Mutating an antibody Fv against a Rhizobium DUF6894 protein

The target is a DUF6894 domain-containing protein from Rhizobium: MPRFYFNVVSDTGTVVDPDGSELATIEDARREAVQDARALMSQAILSGKDISARKIYICDEQGSLLLIVPFADTIRSAD

The starting Fv, with VH and VL each numbered sequentially: VH: EVQLVQSGAEVKKPGDSLKISCKGSGYTFTSHWIGWVRQKPGKGLEWMGIIYPRDSDTRYSPSSLGQVSISVDKSISTAYLQWSSLKASDTAMYYCARLPQRPSLRHAFWGFEYWGQGTLVTVSS VL: QSVLTQPPSVSAAPGQKVTISCSGSNSNILNGAVSWYQQLPETAPKLLIYEDDFRASGIPDRFSGSKSGTSATLGITGLQTGDEADYYCGTYDVSSKSYVFGTGTKVTVL

Predicted complex (target, then binder):
């Protein structure tokens, strides 16, 4: 199974995924990134912080960028 | 309210076994990594390891690997730190500490949010 | 083990500002989320700052964090006698596969 790394990129730098995850497809990795972004935003909102400008860079074992998941794209305005 | 309540102080001799505990309450115990941090007398903080209670995925620092065992009992929301044979150099304050809720280790190391009150372990002859 | 280096001590009068540096490397501060912890005398550590510059719940805005390259900084303005404590930075180090704490800084209020 391929291993994907989920690095969080912000204005202050990048928080590197130390271990990565074995997932069958890039679409599986995309769904994981969406869930990670929502969990991180949920926690930040409880602390009064807006982190929707951050992105998850999904990389392979060689560090090649495969996909970018912006936090803002994982949520919608309701009103 | 989130609380981590640790077992009481221990006075032991070299060679004794010991198991200390950390009971979590006020949150979903199985959804948060919980770690152990030691502080030897007059010294700084030293991370020992972490465990994810849902599946017991356990990671140790190099200095702790093979020296202690970290485990959980999910049915009573309790984490453990255990020695089979204590040494005088194990004298320290031991803290448990909880990470934010994360679906995996990927982002687990973003900060220890809540800490237990500490368990003082004294090992002397 | 990997080391995050902090000055052993800093001091200032009440109302003044102190800063505490935390020097690391590419394997930790550059590529990780930096947290800061306060340990008041004879108490457990308490999270002050996470993700480089976010204050934990209930932490007043006179505490601030920043990061540049392989270094992080904790700032304390309006210094109060209740701030007299030990302060530690912390982050994950990929080379040792361990969470690492800084060497600690004692803040003394004069």
């Amino acid at each position: 199974m391929p291993r994907f790394y989920f690095n969080v990129v912000s204005d202050t730098g990048t928080v590197v995924d130390p271990d990565g995850s074995e997932l069958a497809t890039i679409e599986d990795a995309r769904r994981e990134a969406v869930q990670d972004a929502r969990a991180l935003m949920s926690q930040a909102i409880l602390s009064g912080k807006d982190i929707s400008a951050r992105k998850i860079y999904i990389c392979d074992e060689q560090g090649s960028l495969l996909l970018i998941v912006p936090f803002a794209d994982t949520i919608r305005s309701a009103d | 309210e989130v609380q981590l309540v640790q077992s009481g102080a221990e006075v032991k001799k070299p060679g004794d076994s010991l198991k200390i505990s950390c009971k979590g309450s006020g949150y979903t115990f199985t959804s948060h990594w919980i770690g152990w941090v030691r502080q030897k007398p007059g010294k700084g903080l030293e991370w020992m390891g972490i465990i994810y209670p849902r599946d017991s995925d356990t990671r140790y620092s190099p200095s702790s690997l093979g020296q202690v065992s970290i485990s959980v009992d999910k049915s009573i929301s309790t984490a453990y730190l255990q020695w089979s044979s204590l040494k005088a150099s194990d004298t320290a304050m031991y803290y448990c500490a909880r990470l934010p809720q994360r679906p995996s280790l990927r982002h687990a190391f973003w900060g220890f949010e809540y800490w237990g009150q500490g368990t003082l372990v004294t090992v002397s002859s | 083990q990997s080391v995050l280096t902090q000055p052993p001590s800093v001091s200032a009068a009440p109302g003044q500002k102190v800063t505490i540096s935390c020097s690391g490397s590419n394997s930790n501060i550059l590529n990780g989320a930096v947290s800061w912890y306060q340990q008041l005398p004879e108490t457990a550590p308490k999270l002050l700052i996470y993700e480089d510059d976010f204050r934990a719940s209930g932490i007043p805005d006179r505490f601030s964090g920043s990061k540049s390259g392989t270094s992080a900084t904790l700032g304390i303005t309006g210094l109060q006698t209740g701030d007299e404590a030990d302060y530690y930075c912390g982050t994950y180090d990929v080379s040792s596969k361990s969470y690492v704490f800084g060497t600690g800084t004692k803040v003394t209020v004069l």

None of these antibodies has been made or assayed, so every structure and binding effect is a prediction.

The first mutant, VL F54→E, ranks lower than the starting design. In CDR-L2, F54 rests against target K49 and I51, whereas the glutamate version cannot be placed confidently on the target. An acid near a lysine might look attractive, but losing nonpolar contact may cost more.

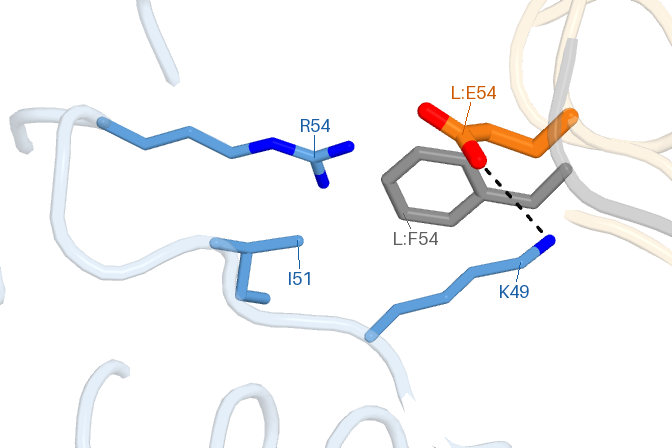
VL F54→E near target K49, I51 and R54, with the old side chain gray, the new one orange and target residues blue. Only one of the repeated predictions is pictured each time, with dashes for its possible hydrogen bonds; the description keeps to bonds found in a majority of the models.

VH S104→F / VL N31→Q / VL Y92→R is predicted to strengthen binding greatly and becomes the running best. The CDR-H3 serine has no steady partner, while phenylalanine covers the target's helical A39, L40 and Q43. In CDR-L3, R92 trades tyrosine's contact with target P18 for a salt bridge to D19. VL Q31 keeps the backbone hydrogen bond to target V16. Added nonpolar burial and charge pairing are both plausible causes, but neither is isolated.

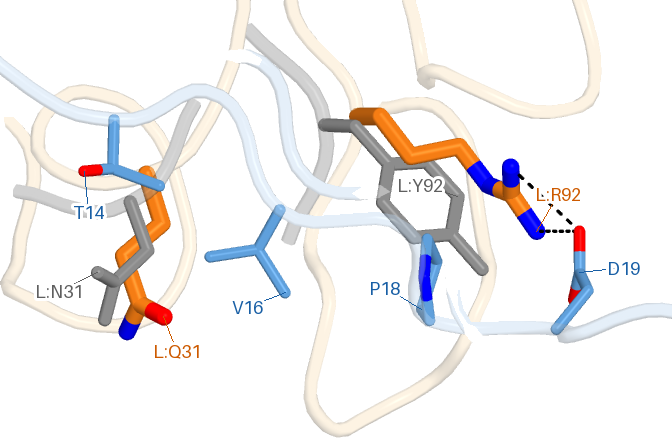
VL N31→Q / VL Y92→R with target T14, V16, P18 and D19.

With VL K97→Y, the design comes out far behind in the prediction. This CDR-L3 lysine lies against target P18, and the mutant yields no reliable binding geometry. A flexible chain may fit where a rigid ring does not.

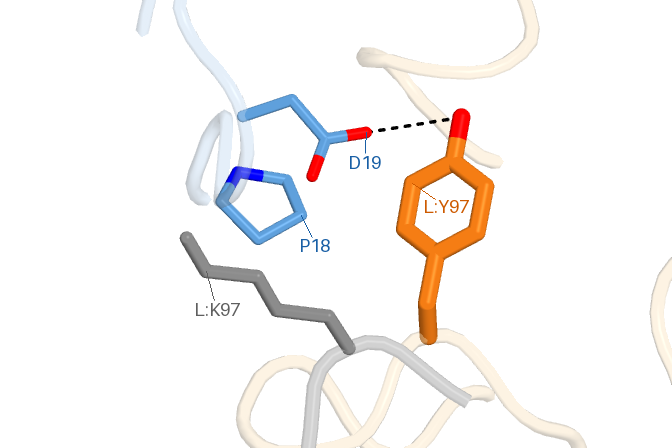
VL K97→Y beside target P18 and D19.

VH G111→Y is predicted to stabilize the complex and is carried forward. Glycine makes no lasting contact from this CDR-H3 position, but tyrosine reaches target Q43 with a hydrogen bond, which probably contributes to the gain.

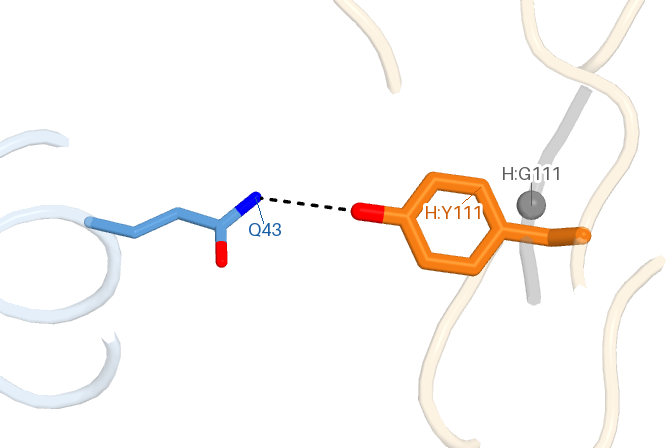
VH G111→Y with target Q43.

VL L30→V leaves the ranking essentially unchanged and is not kept. Both CDR-L1 side chains only graze target T14, so there seems little to gain or lose.

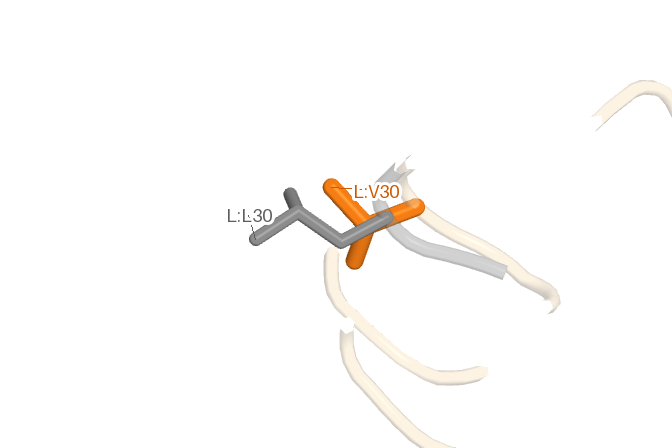
VL L30→V, with no target residue near enough to draw.

VL D53→W ranks about level with the running best, which stays. The CDR-L2 aspartate's salt bridge and backbone hydrogen bond with target K49 give way to tryptophan lying against that lysine, perhaps an even exchange.

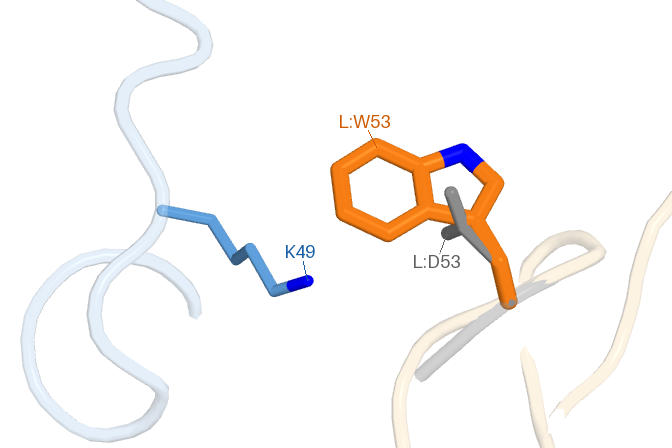
VL D53→W beside target K49.

VH F104→I / VH Y111→L / VL Y50→N is predicted to weaken binding. Isoleucine still meets the target helix at A39 and L40. However, VH L111 cannot form the side-chain hydrogen bond to target Q43, and VL framework position 50 also loses hold of Q43. Those losses may explain the drop, though the mutations cannot be separated.

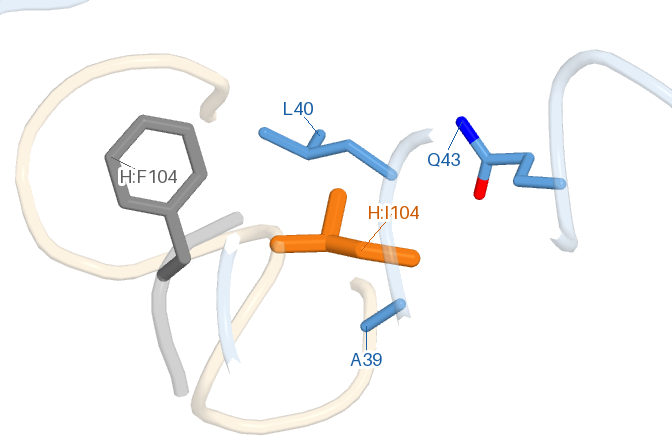
VH F104→I with target A39, L40 and Q43, the old binder overlaid on the new pose.

The mutant VH F104→A / VH F109→N ranks lower. VH F104 lies against target D36 and L40 in the running best, and F109, also in CDR-H3, covers target V8, V15 and L40. Their replacements hardly reach the target, probably leaving this nonpolar patch poorly covered.

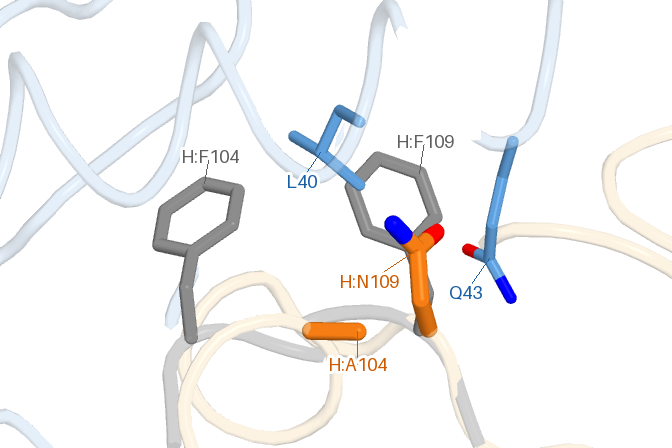
VH F104→A / VH F109→N with target L40 and Q43, the old binder overlaid on the new pose.

VH F109→L / VL G32→S / VL F54→T has little effect on predicted binding and is set aside. Leucine gives up most of the ring's packing, serine skims target V15 as glycine does, and threonine swaps contact with target A44, S47 and K49 for a hydrogen bond to K49. New packing by VH P103 and H107 on the target helix may compensate.

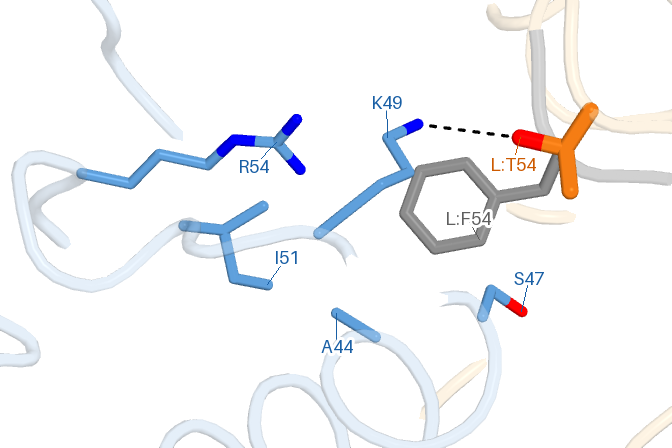
VL F54→T among target A44, S47, K49, I51 and R54.

VH P103→A / VH F104→A comes out ahead in the prediction and becomes the running best. VH A103 settles onto target D36 and L40, which the proline does not steadily touch, while VH A104 largely withdraws. Nearby, VH Q101 gains a hydrogen bond to the backbone of target A39, and VH R102 a salt bridge to target E32. Removing proline may let CDR-H3 reseat along the helix, making the ring dispensable, but neither mutation is tried alone.

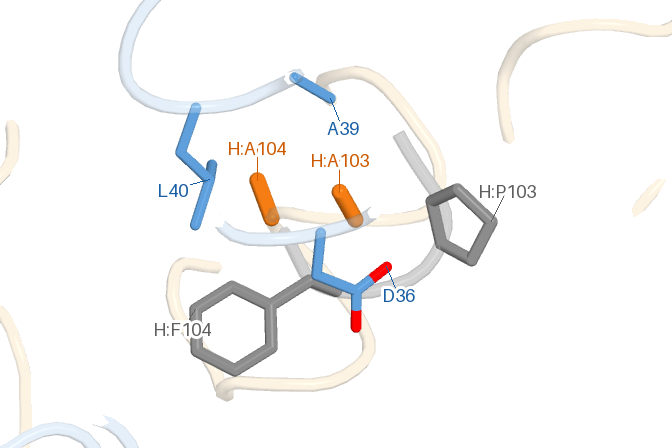
VH P103→A / VH F104→A with target D36, A39 and L40, the old binder overlaid on the new pose.

VH R59→D / VL L30→Y / VL Y50→F is predicted to destabilize the complex severely. CDR-H2 loses its salt bridge to target D19, while both VL positions remain marginal contacts. Putting an acid where an arginine faced an acid is the likeliest cause.

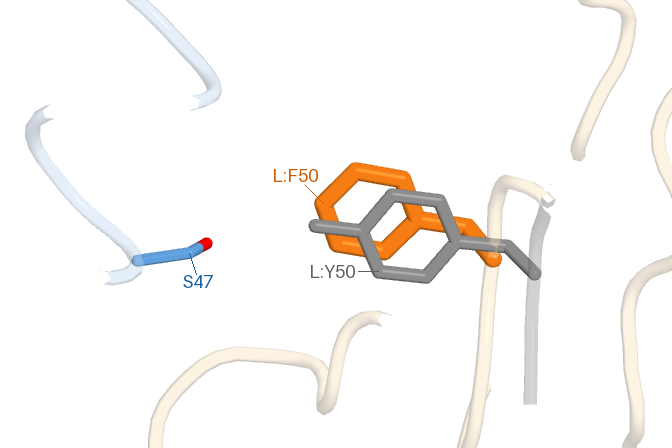
VL Y50→F near target S47.

VH A104→F / VH F109→W / VL S98→T ranks far lower. The restored phenylalanine covers target A39, L40 and Q43, tryptophan adds target L40 to V8 and V15, and VL position 98 remains without a steady partner. Yet VH Q101 loses its bond to target A39, and VH A103 leaves target L40, suggesting that the rings unseat the loop.

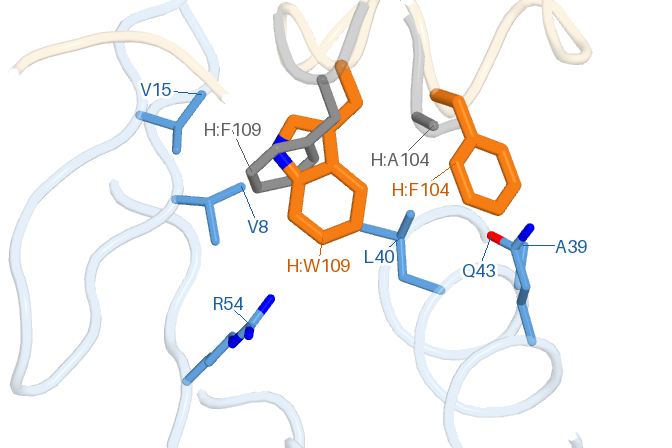
VH A104→F / VH F109→W with target V8, V15, A39, L40 and Q43.

The pair VH A104→F / VH F109→W is predicted to impair binding sharply, so the VL mutation is not needed for a large drop. Tryptophan here leaves target V8 and V15 for L40. The same loop contacts disappear, along with the salt bridge from VH R102 to target E32.

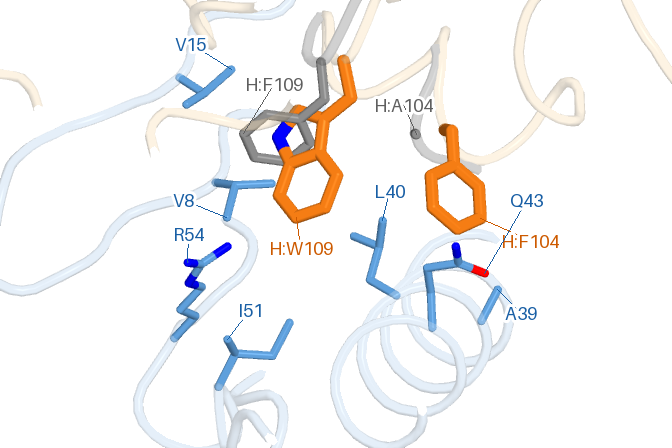
VH A104→F / VH F109→W with target V8, V15, L40, Q43 and I51.

For VL A33→L / VL E51→L / VL F54→Y, predicted binding is much weaker. VL L33 keeps alanine's contact with target V15, and tyrosine spreads over target Q43, A44, S47 and K49 while leaving I51. VL L51 cannot replace the salt bridge to target R54. That loss, together with lost CDR-H3 contacts on the helix, may outweigh the broader packing.

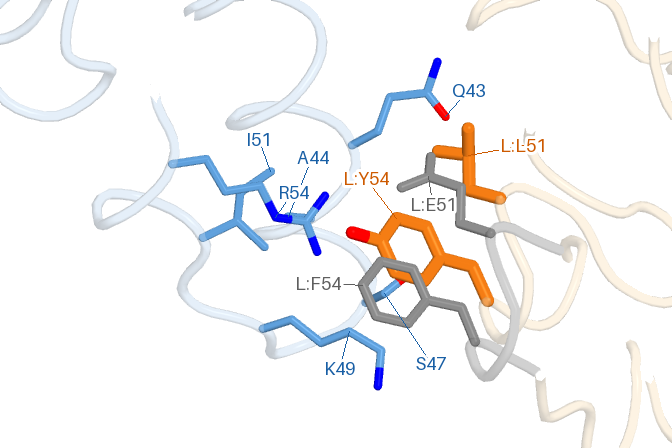
VL E51→L / VL F54→Y with target Q43, A44, S47, K49, I51 and R54.

On its own, VH F109→W comes out far behind in the prediction. Tryptophan keeps target V8 and V15 and adds L40, but VH A103 loses target L40, VH Q101 its bond to target A39, and VL E51 its bridge to target R54. The larger ring apparently gains contact at its neighbors' expense.

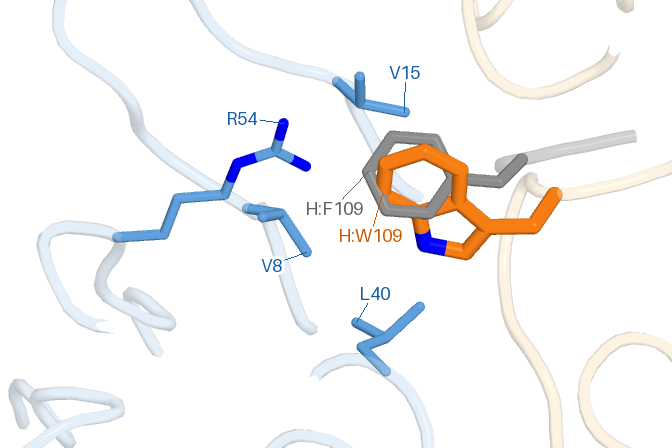
VH F109→W with target V8, V15, L40 and R54.

VH A108→G / VH F109→W ranks lower than the running best. Tryptophan shifts from the target's strand valines to L40, Q43 and I51, and VH residues 101 to 103 again lose helix contacts. The penalty is milder than for tryptophan alone, perhaps because glycine gives the loop room to adjust.

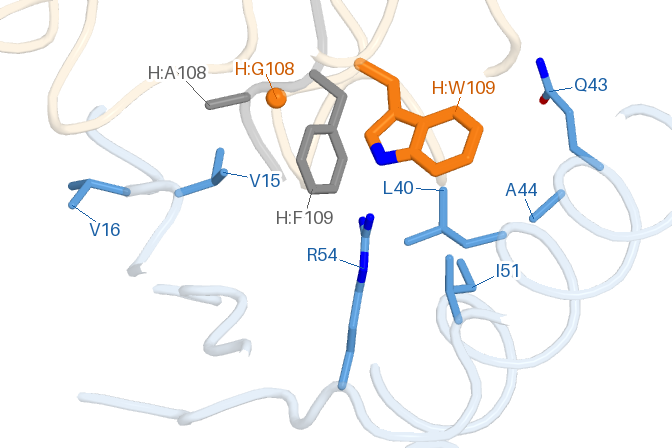
VH A108→G / VH F109→W with target V15, V16, L40, Q43 and I51.

VH A108→G alone leaves predicted binding about the same and is not adopted. Alanine only brushes target V15 through P18, and glycine V15 and V16, so the methyl group seems to contribute little.

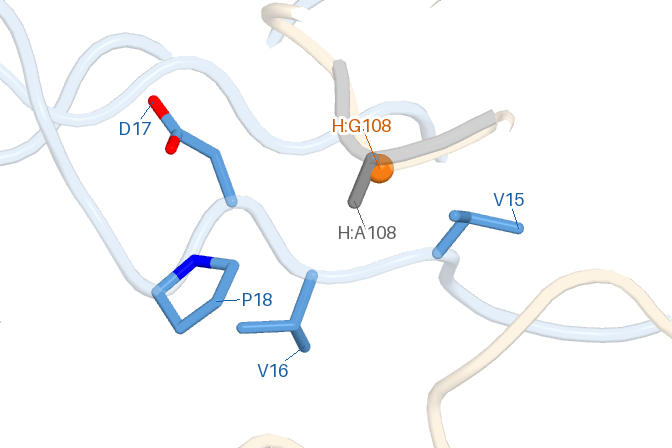
VH A108→G beside target V15, V16, D17 and P18.

VH R59→F / VL Y50→F / VL R92→K is predicted to weaken binding greatly. Both arginine salt bridges to target D19 vanish, and lysine, despite its charge, merely skims target P18. VL position 50 loses only a faint touch on target S47, so the abandoned aspartate is the more probable cause.

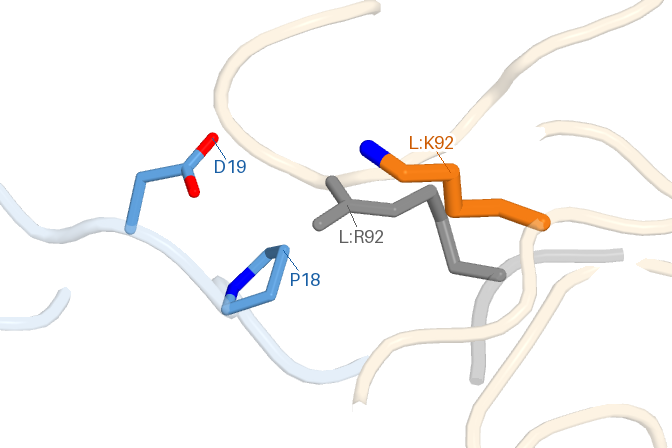
VL R92→K near target P18 and D19.

The best design overall carries VH P103→A / VH S104→A / VH G111→Y / VL N31→Q / VL Y92→R and ranks far higher than the start: VH: EVQLVQSGAEVKKPGDSLKISCKGSGYTFTSHWIGWVRQKPGKGLEWMGIIYPRDSDTRYSPSSLGQVSISVDKSISTAYLQWSSLKASDTAMYYCARLPQRAALRHAFWYFEYWGQGTLVTVSS VL: QSVLTQPPSVSAAPGQKVTISCSGSNSNILQGAVSWYQQLPETAPKLLIYEDDFRASGIPDRFSGSKSGTSATLGITGLQTGDEADYYCGTRDVSSKSYVFGTGTKVTVL

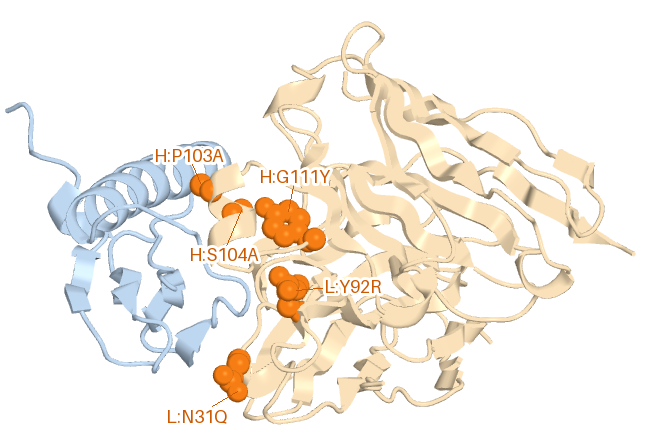
The final complex, with the target pale blue, the binder pale orange and the mutated side chains as orange spheres.

Against this target, the predictions favor complementary charges: arginines at VH 59 and VL 92 for target D19, VH R102 for target E32, VH R106 for target E32 and D36, and VL E51 for target R54. Along the target helix, they favor small side chains together at VH 103 and 104, with hydrogen bonds from VH Q101 and H107. Tyrosine is preferred to glycine at VH 111, although its bond to target Q43 is not among the final contacts.

On the nonpolar surfaces, the predictions favor phenylalanine at VH 109 over target V8 and V15, VL Q31 against target V16, VL K97 along target P18, and VL F54 against target K49 and I51. Leucine at VH 109 and threonine at VL 54 are tolerated in one combination. They disfavor tryptophan at VH 109, tyrosine at VL 97, glutamate at VL 54, and combinations that strip the salt bridges from target D19 or R54 or add bulk at the cost of CDR-H3's hold on the helix.